# Substitutions in a helical minibinder against a Bacteroidota protein

The surface covered by the binder was largely helical, with hydrophobic side chains lying among polar and charged ones. It belonged to a Bacteroidota protein annotated as a nuclear pore complex subunit, of which the sequence used may be a single domain.

Target sequence: MERLEIEQSEYTPYAILDKINNILELGGRSLPENAIDFFDPIIGWLLQYSKVPNPKTSFNFKMEYFNTPSSKKMLDILTIMEEIRDSGIEVIINWHYDIDDKDMIDAGKEFAELVDLKFEFICNQ

Starting binder, 66 residues: SLREEWDYYKDMIFKLGRELREVEKASKDREAFERFKAVMEARIDELWDKAEEVERELNAEEAAAQ

In silico complex, binder last:
């Protein structure tokens, strides 16, 4: 399965989706002009990955900011991760936040209430 | 205010999402739950649309104030 890499821009996050190296990561600022166009390749890749996932799957969220359309797409990503977990795979969501960003840790906790997934909240110093 | 409206829609989205999870855990009838889920997900999608619209209006107000 081919690696998908998206470079960060001022208004869009980076993505690293690499089954061979076991890296699933989304980070940076997300204010895409069209969230569907930006996230659909990511969601499509993850749907394909979910057919034959690695025995242990971790997804890293290293977001600095995300708008409302991005929140909806991130929940779609989490739903795919939940389907992988339901198939018997160990799945962990690593939610990174800066120590002074109360809104980011609160957002992660809100998402964690909507899906049956193990969240690890990782404070960046 | 637009900020209060945005807060309301966001709070409702997450509240309904949590409620859907609780009903799923308690459900004894999968078919009835799937019908309920479809109705609730449609309502949640409408709330996402409303929240997105309000956010666009907030951003436009902030841009105009600069």
């Amino acid at each position: 399965m081919e690696r998908l890499e998206i470079e960060q821009s001022e208004y869009t996050p980076y993505a690293i989706l690499d089954k061979i190296n076991n890296i699933l990561e989304l980070g940076g600022r997300s204010l895409p002009e069209n969230a569907i166009d930006f996230f659909d390749p990511i969601i499509g890749w993850l749907l394909q990955y979910s057919k034959v996932p690695n025995p242990k799957t971790s997804f890293n969220f290293k977001m600095e900011y995300f708008n409302t359309p991005s929140s909806k797409k991130m929940l779609d990503i989490l739903t795919i991760m939940e389907e992988i977990r339901d198939s018997g795979i160990e799945v962990i969501i690593n939610w990174h936040y800066d120590i002074d960003d109360k809104d980011m840790i609160d957002a992660g906790k809100e998402f964690a209430e909507l899906v049956d997934l193990k969240f690890e909240f990782i404070c960046n110093q | 205010s637009l900020r209060e409206e945005w807060d309301y829609y966001k709070d409702m989205i997450f509240k309904l999402g949590r409620e859907l999870r609780e009903v799923e855990k308690a459900s004894k009838d999968r078919e009835a739950f799937e019908r309920f889920k479809a109705v609730m997900e449609a309502r949640i999608d409408e709330l996402w649309d409303k929240a997105e619209e309000v956010e666009r209006e907030l951003n436009a107000e902030e841009a105009a104030a600069q």

All structures and effects on binding described here were computed, not measured.

On the binder's first helix, F14 lay against target E110, F111 and L114, while W6 formed a hydrogen bond to target T68. Binder K10, R18 and R21 made salt bridges with target E110, E113 and E82, respectively. On the second helix, W48, E52 and E55 gathered around target T68, and D45 paired with target K72.

## E52A

The E52A mutant scored above the starting design and was carried forward. The glutamate had rested on target T68 and P69, whereas alanine touched only P69. Elsewhere, binder R18 stopped packing against target E113. A small nonpolar side chain may suit the proline ring better than a carboxylate, which is costly to shield from water.

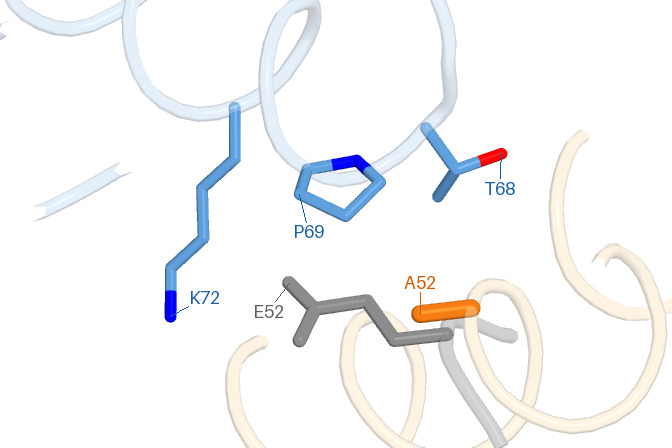
E52A beside target T68, P69 and K72, with the old side chain in gray, the new one in orange and target residues in blue. Only one of the repeated predictions is pictured each time, with dashes for its possible hydrogen bonds; the text counts only contacts that most of the models share.

## N59F

N59F, further along the second helix, left the prediction essentially unchanged and was not kept. Neither asparagine nor phenylalanine made lasting contact with the target, so the added ring apparently had nothing to lie against.

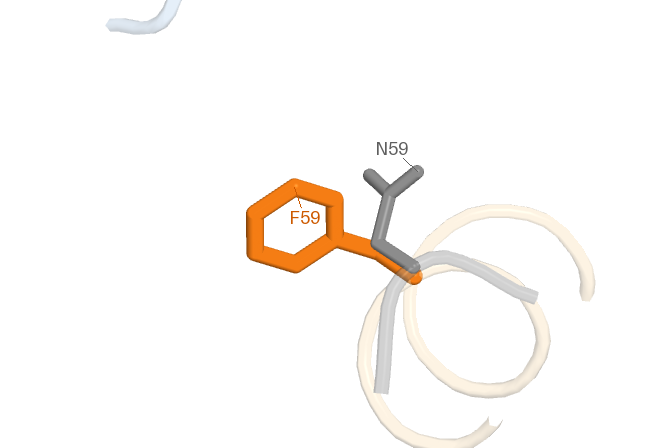
N59F, with no target residue near enough to be drawn.

## E55I

A large predicted loss followed E55I. This second-helix glutamate had packed against target N67 and T68 and formed hydrogen bonds to T68, including its backbone. Isoleucine's side chain cannot accept such bonds, which may explain why the mutant could not be placed reliably on the target.

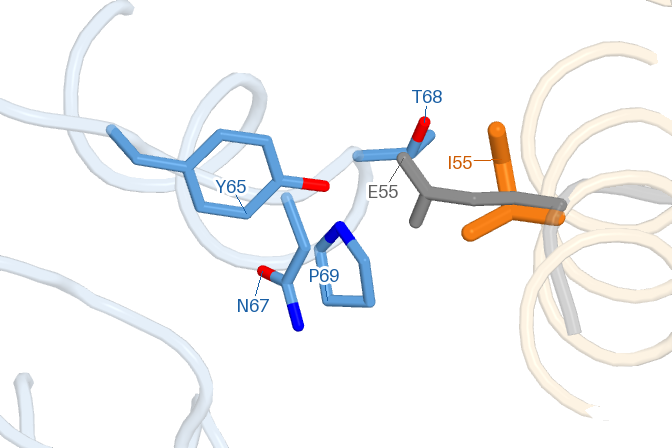
E55I overlaid on the earlier pose, near target Y65, N67, T68 and P69.

## K10M

The calculation favored K10M, making K10M/E52A the best design so far. Although this first-helix lysine had initially paired with target E110, it had no persistent partner in the E52A background. Methionine only grazed target T68, so direct contacts explained little of the gain.

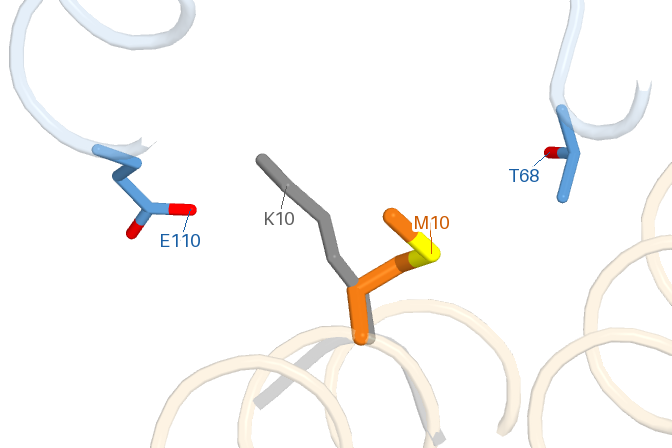
K10M with target T68 and E110.

## F14L/E55F

F14L/E55F scored far below the best design so far. The binder adopted a different pose, in which L14 met target L75 instead of E110, F111 and L114. Binder F55 lay against target D40, I43, G44 and L47, away from the glutamate's former partner, T68. Both helices had lost their original contacts at these positions, and the effects could not be separated.

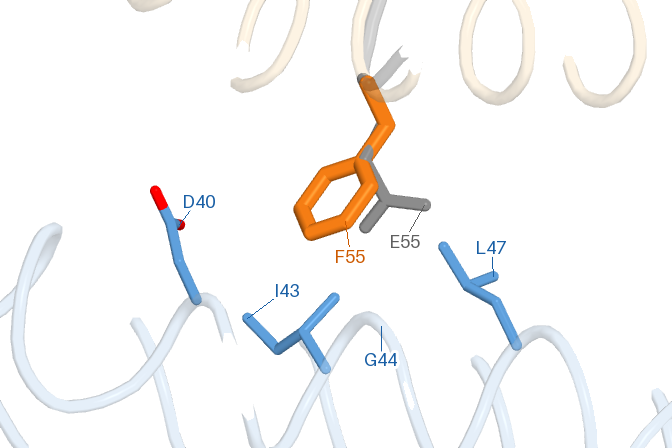
E55F with target D40, I43, G44 and L47, the old binder overlaid on the new pose.

## R21Q/E55D

The pair R21Q/E55D was computed to be strongly unfavorable, and no dependable pose emerged. Besides its salt bridge to target E82, the arginine had packed against target L114 and V115 and formed a hydrogen bond to the L114 backbone. Glutamine removed its charge. Aspartate kept the charge at position 55 but was perhaps too short to reach target T68. Either substitution could have been responsible.

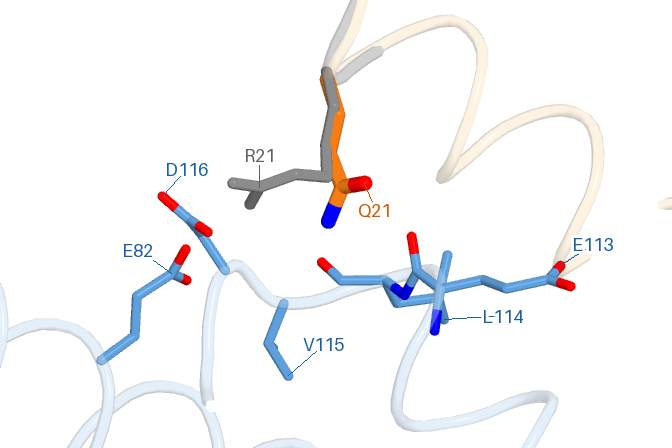
R21Q overlaid on the earlier pose, near target E82 and E113 to D116.

## A51I

A51I was heavily disfavored by the calculation. The alanine, on the second helix, had just brushed target T68, and with isoleucine the binder's placement became uncertain. A bulky, β-branched side chain probably did not fit where the helix approached the target.

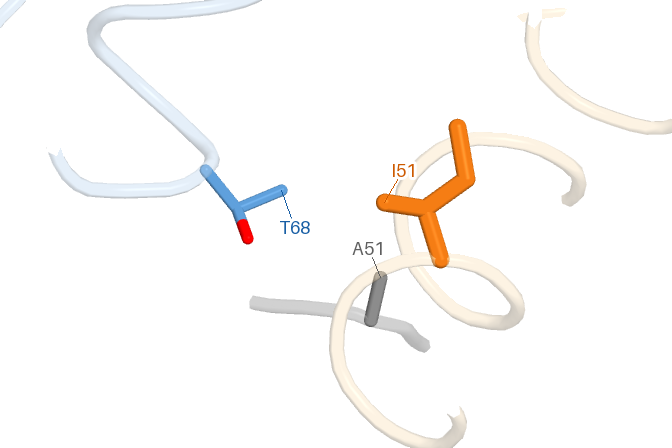
A51I beside target T68.

## F14L/A52Q

Combining the substitutions F14L/A52Q brought a large predicted loss, with no trustworthy pose. Leucine removed the aromatic ring that had covered target E110, F111 and L114, while glutamine returned a longer polar side chain to the position facing target P69. Both were plausible costs, but neither was tested alone.

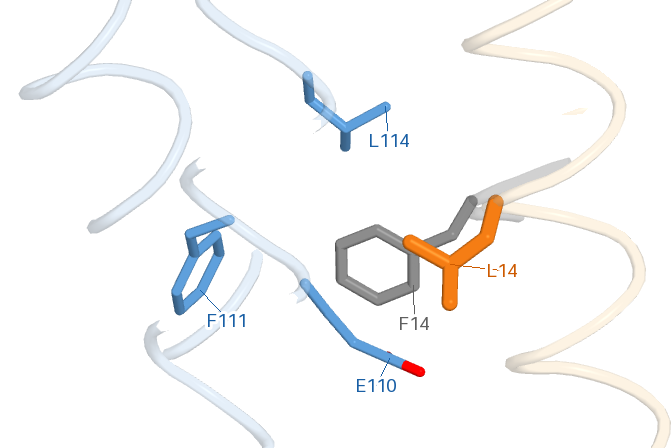
F14L overlaid on the earlier pose, near target E110, F111 and L114.

## F14M/E55Y

The F14M/E55Y mutant scored far below K10M/E52A and could not be positioned with confidence. Methionine is hydrophobic but lacks the flat face that phenylalanine had offered to target F111 and L114. Tyrosine can form hydrogen bonds, though probably not with the geometry that glutamate had achieved at target T68.

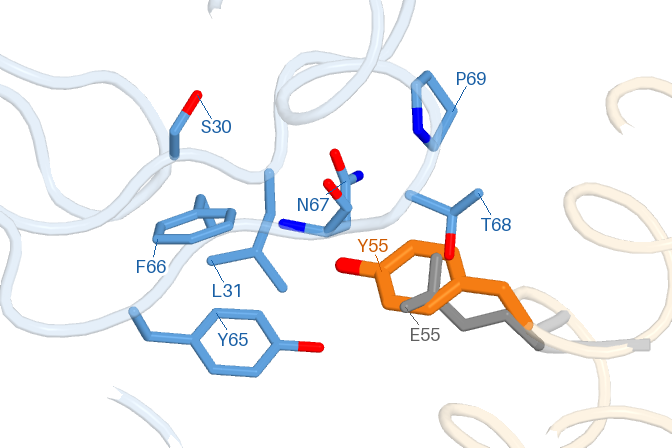
E55Y overlaid on the earlier pose, near target S30, L31 and Y65 to P69.

## W48S

For W48S, the computed effect was sharply unfavorable. The tryptophan had stretched from the second helix across target T68, S71 and K72. Serine is much too small to cover that area, and the lost packing likely explained the absence of a well-defined complex.

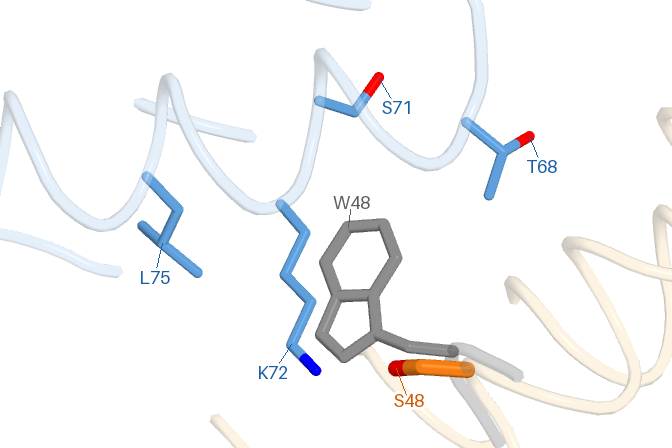
W48S overlaid on the earlier pose, near target T68, S71, K72 and L75.

## F14Y

F14Y produced a large predicted loss and left the pose unresolved. The substitution added only a hydroxyl to the ring lying against target E110, F111 and L114, suggesting that the site lacked room or a polar partner for it. Unlike the leucine and methionine mutants, this one isolated the sensitivity of position 14.

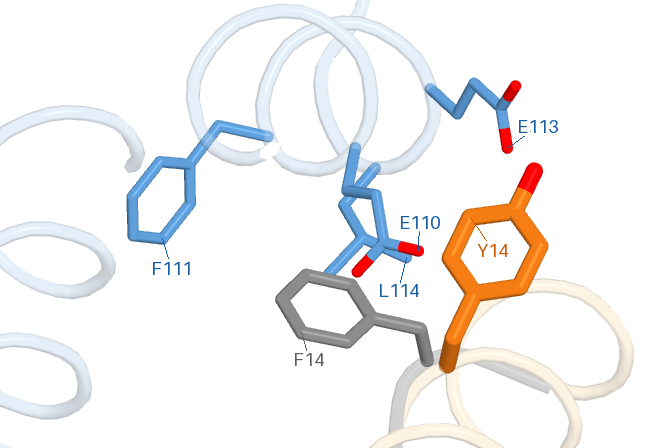
F14Y overlaid on the earlier pose, near target E110, F111, E113 and L114.

## R21F/E55M

The calculation strongly disfavored R21F/E55M and gave no reliable arrangement of the chains. These nonpolar side chains could reproduce neither the arginine's salt bridge to target E82 nor the glutamate's hydrogen bonds to target T68. Given the result for E55I, the change at position 55 may have sufficed, although R21F could have contributed.

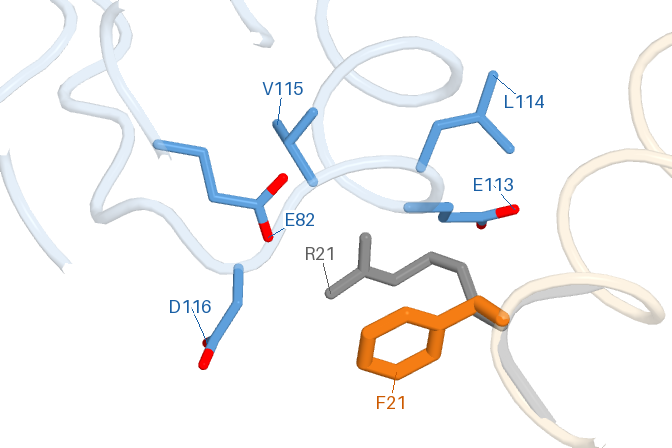
R21F overlaid on the earlier pose, near target E82 and E113 to D116.

## M10L/F14M

With M10L/F14M, the binder scored far below the best design so far, and its placement was doubtful. M10 had made only glancing contact with target T68, whereas F14 had been seated on target E110, F111 and L114. Loss of the ring was therefore the likelier cause, though the paired substitutions could not establish this.

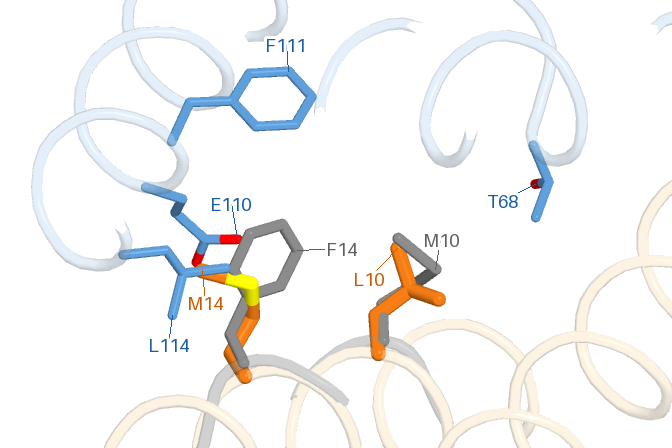
M10L/F14M overlaid on the earlier pose, near target T68, E110, F111 and L114.

## D7R/R21N

D7R/R21N yielded a predicted gain, and both first-helix substitutions joined K10M/E52A. The aspartate had lacked a stable target contact, but R7 formed a salt bridge with target E110, placing positive charge beside an acidic stretch. N21 kept the hydrogen bond to the target L114 backbone while giving up the arginine's packing and its salt bridge to target E82. That bridge was thus dispensable in this combination, but neither substitution could be credited alone.

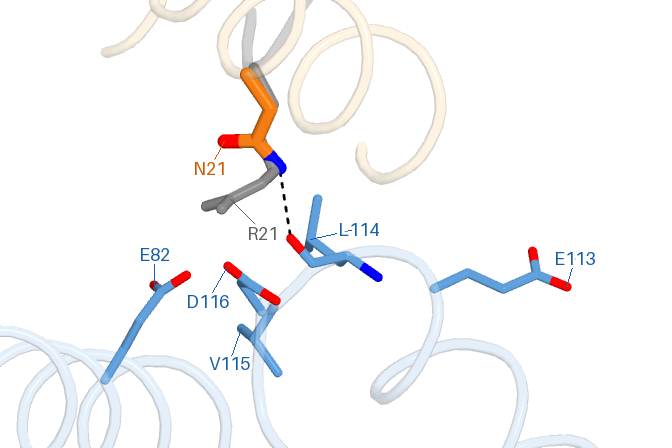
R21N with target E82 and E113 to D116.

## F36Y

F36Y scored about level with the best design so far and was not adopted. Neither ring at this second-helix position engaged the target consistently, which presumably made the hydroxyl harmless here, in contrast to position 14.

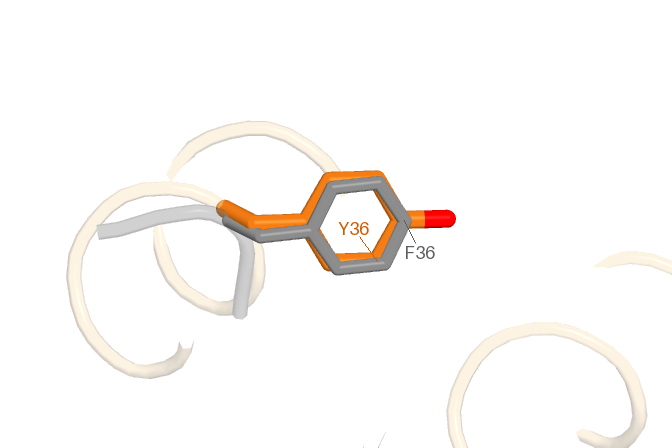
F36Y, with no target residue within drawing distance.

## A51T

A51T was computed to be unfavorable, so alanine was retained. Threonine packed against target T68, which alanine had only skimmed, yet the closer contact brought no benefit. Together with the larger loss for isoleucine, this suggested that the position had little room for a branched side chain.

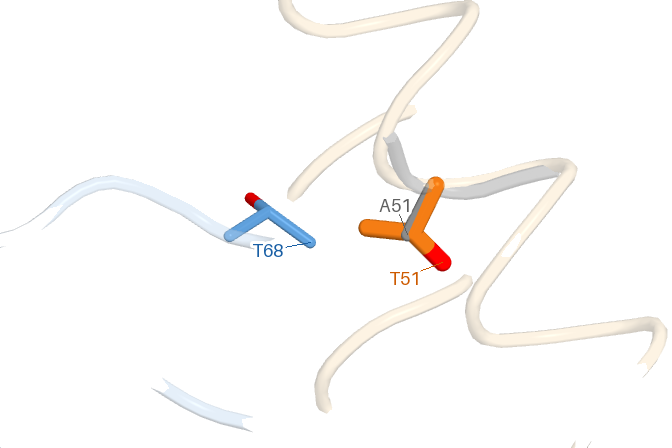
A51T beside target T68.

## D7R/K10M/R21N/E52A

The best design overall carried D7R/K10M/R21N/E52A. It scored far above the starting binder, and its interface was predicted with confidence.

Final sequence: SLREEWRYYMDMIFKLGRELNEVEKASKDREAFERFKAVMEARIDELWDKAAEVERELNAEEAAAQ

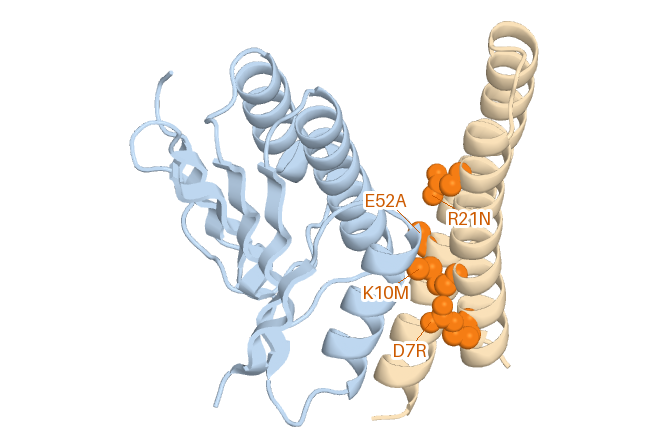
The whole final complex, with the target in pale blue, the binder in pale orange and side chains that differ from the start as orange spheres.

Against this target, the predictions favor a binder anchored by phenylalanine at position 14 on target E110, F111 and L114, tryptophan at 48 across target T68, S71 and K72, and glutamate at 55 hydrogen-bonded to target T68. Every mutant that altered one of these incurred a large predicted loss. Binder W6 and D45 kept their contacts with target T68 and K72, respectively, but were never varied.

Around these anchors, the predictions favor alanine at 51 and 52, facing target T68 and P69, methionine at 10, and arginine at 7 together with asparagine at 21. Binder D11 remained near the like-charged target E110, a possible repulsion that went untested. The calculations argue against adding bulk at 51, adding a hydroxyl at 14, shrinking 48 or replacing the glutamate at 55, and they suggest little benefit from changing the noncontacting positions 36 and 59.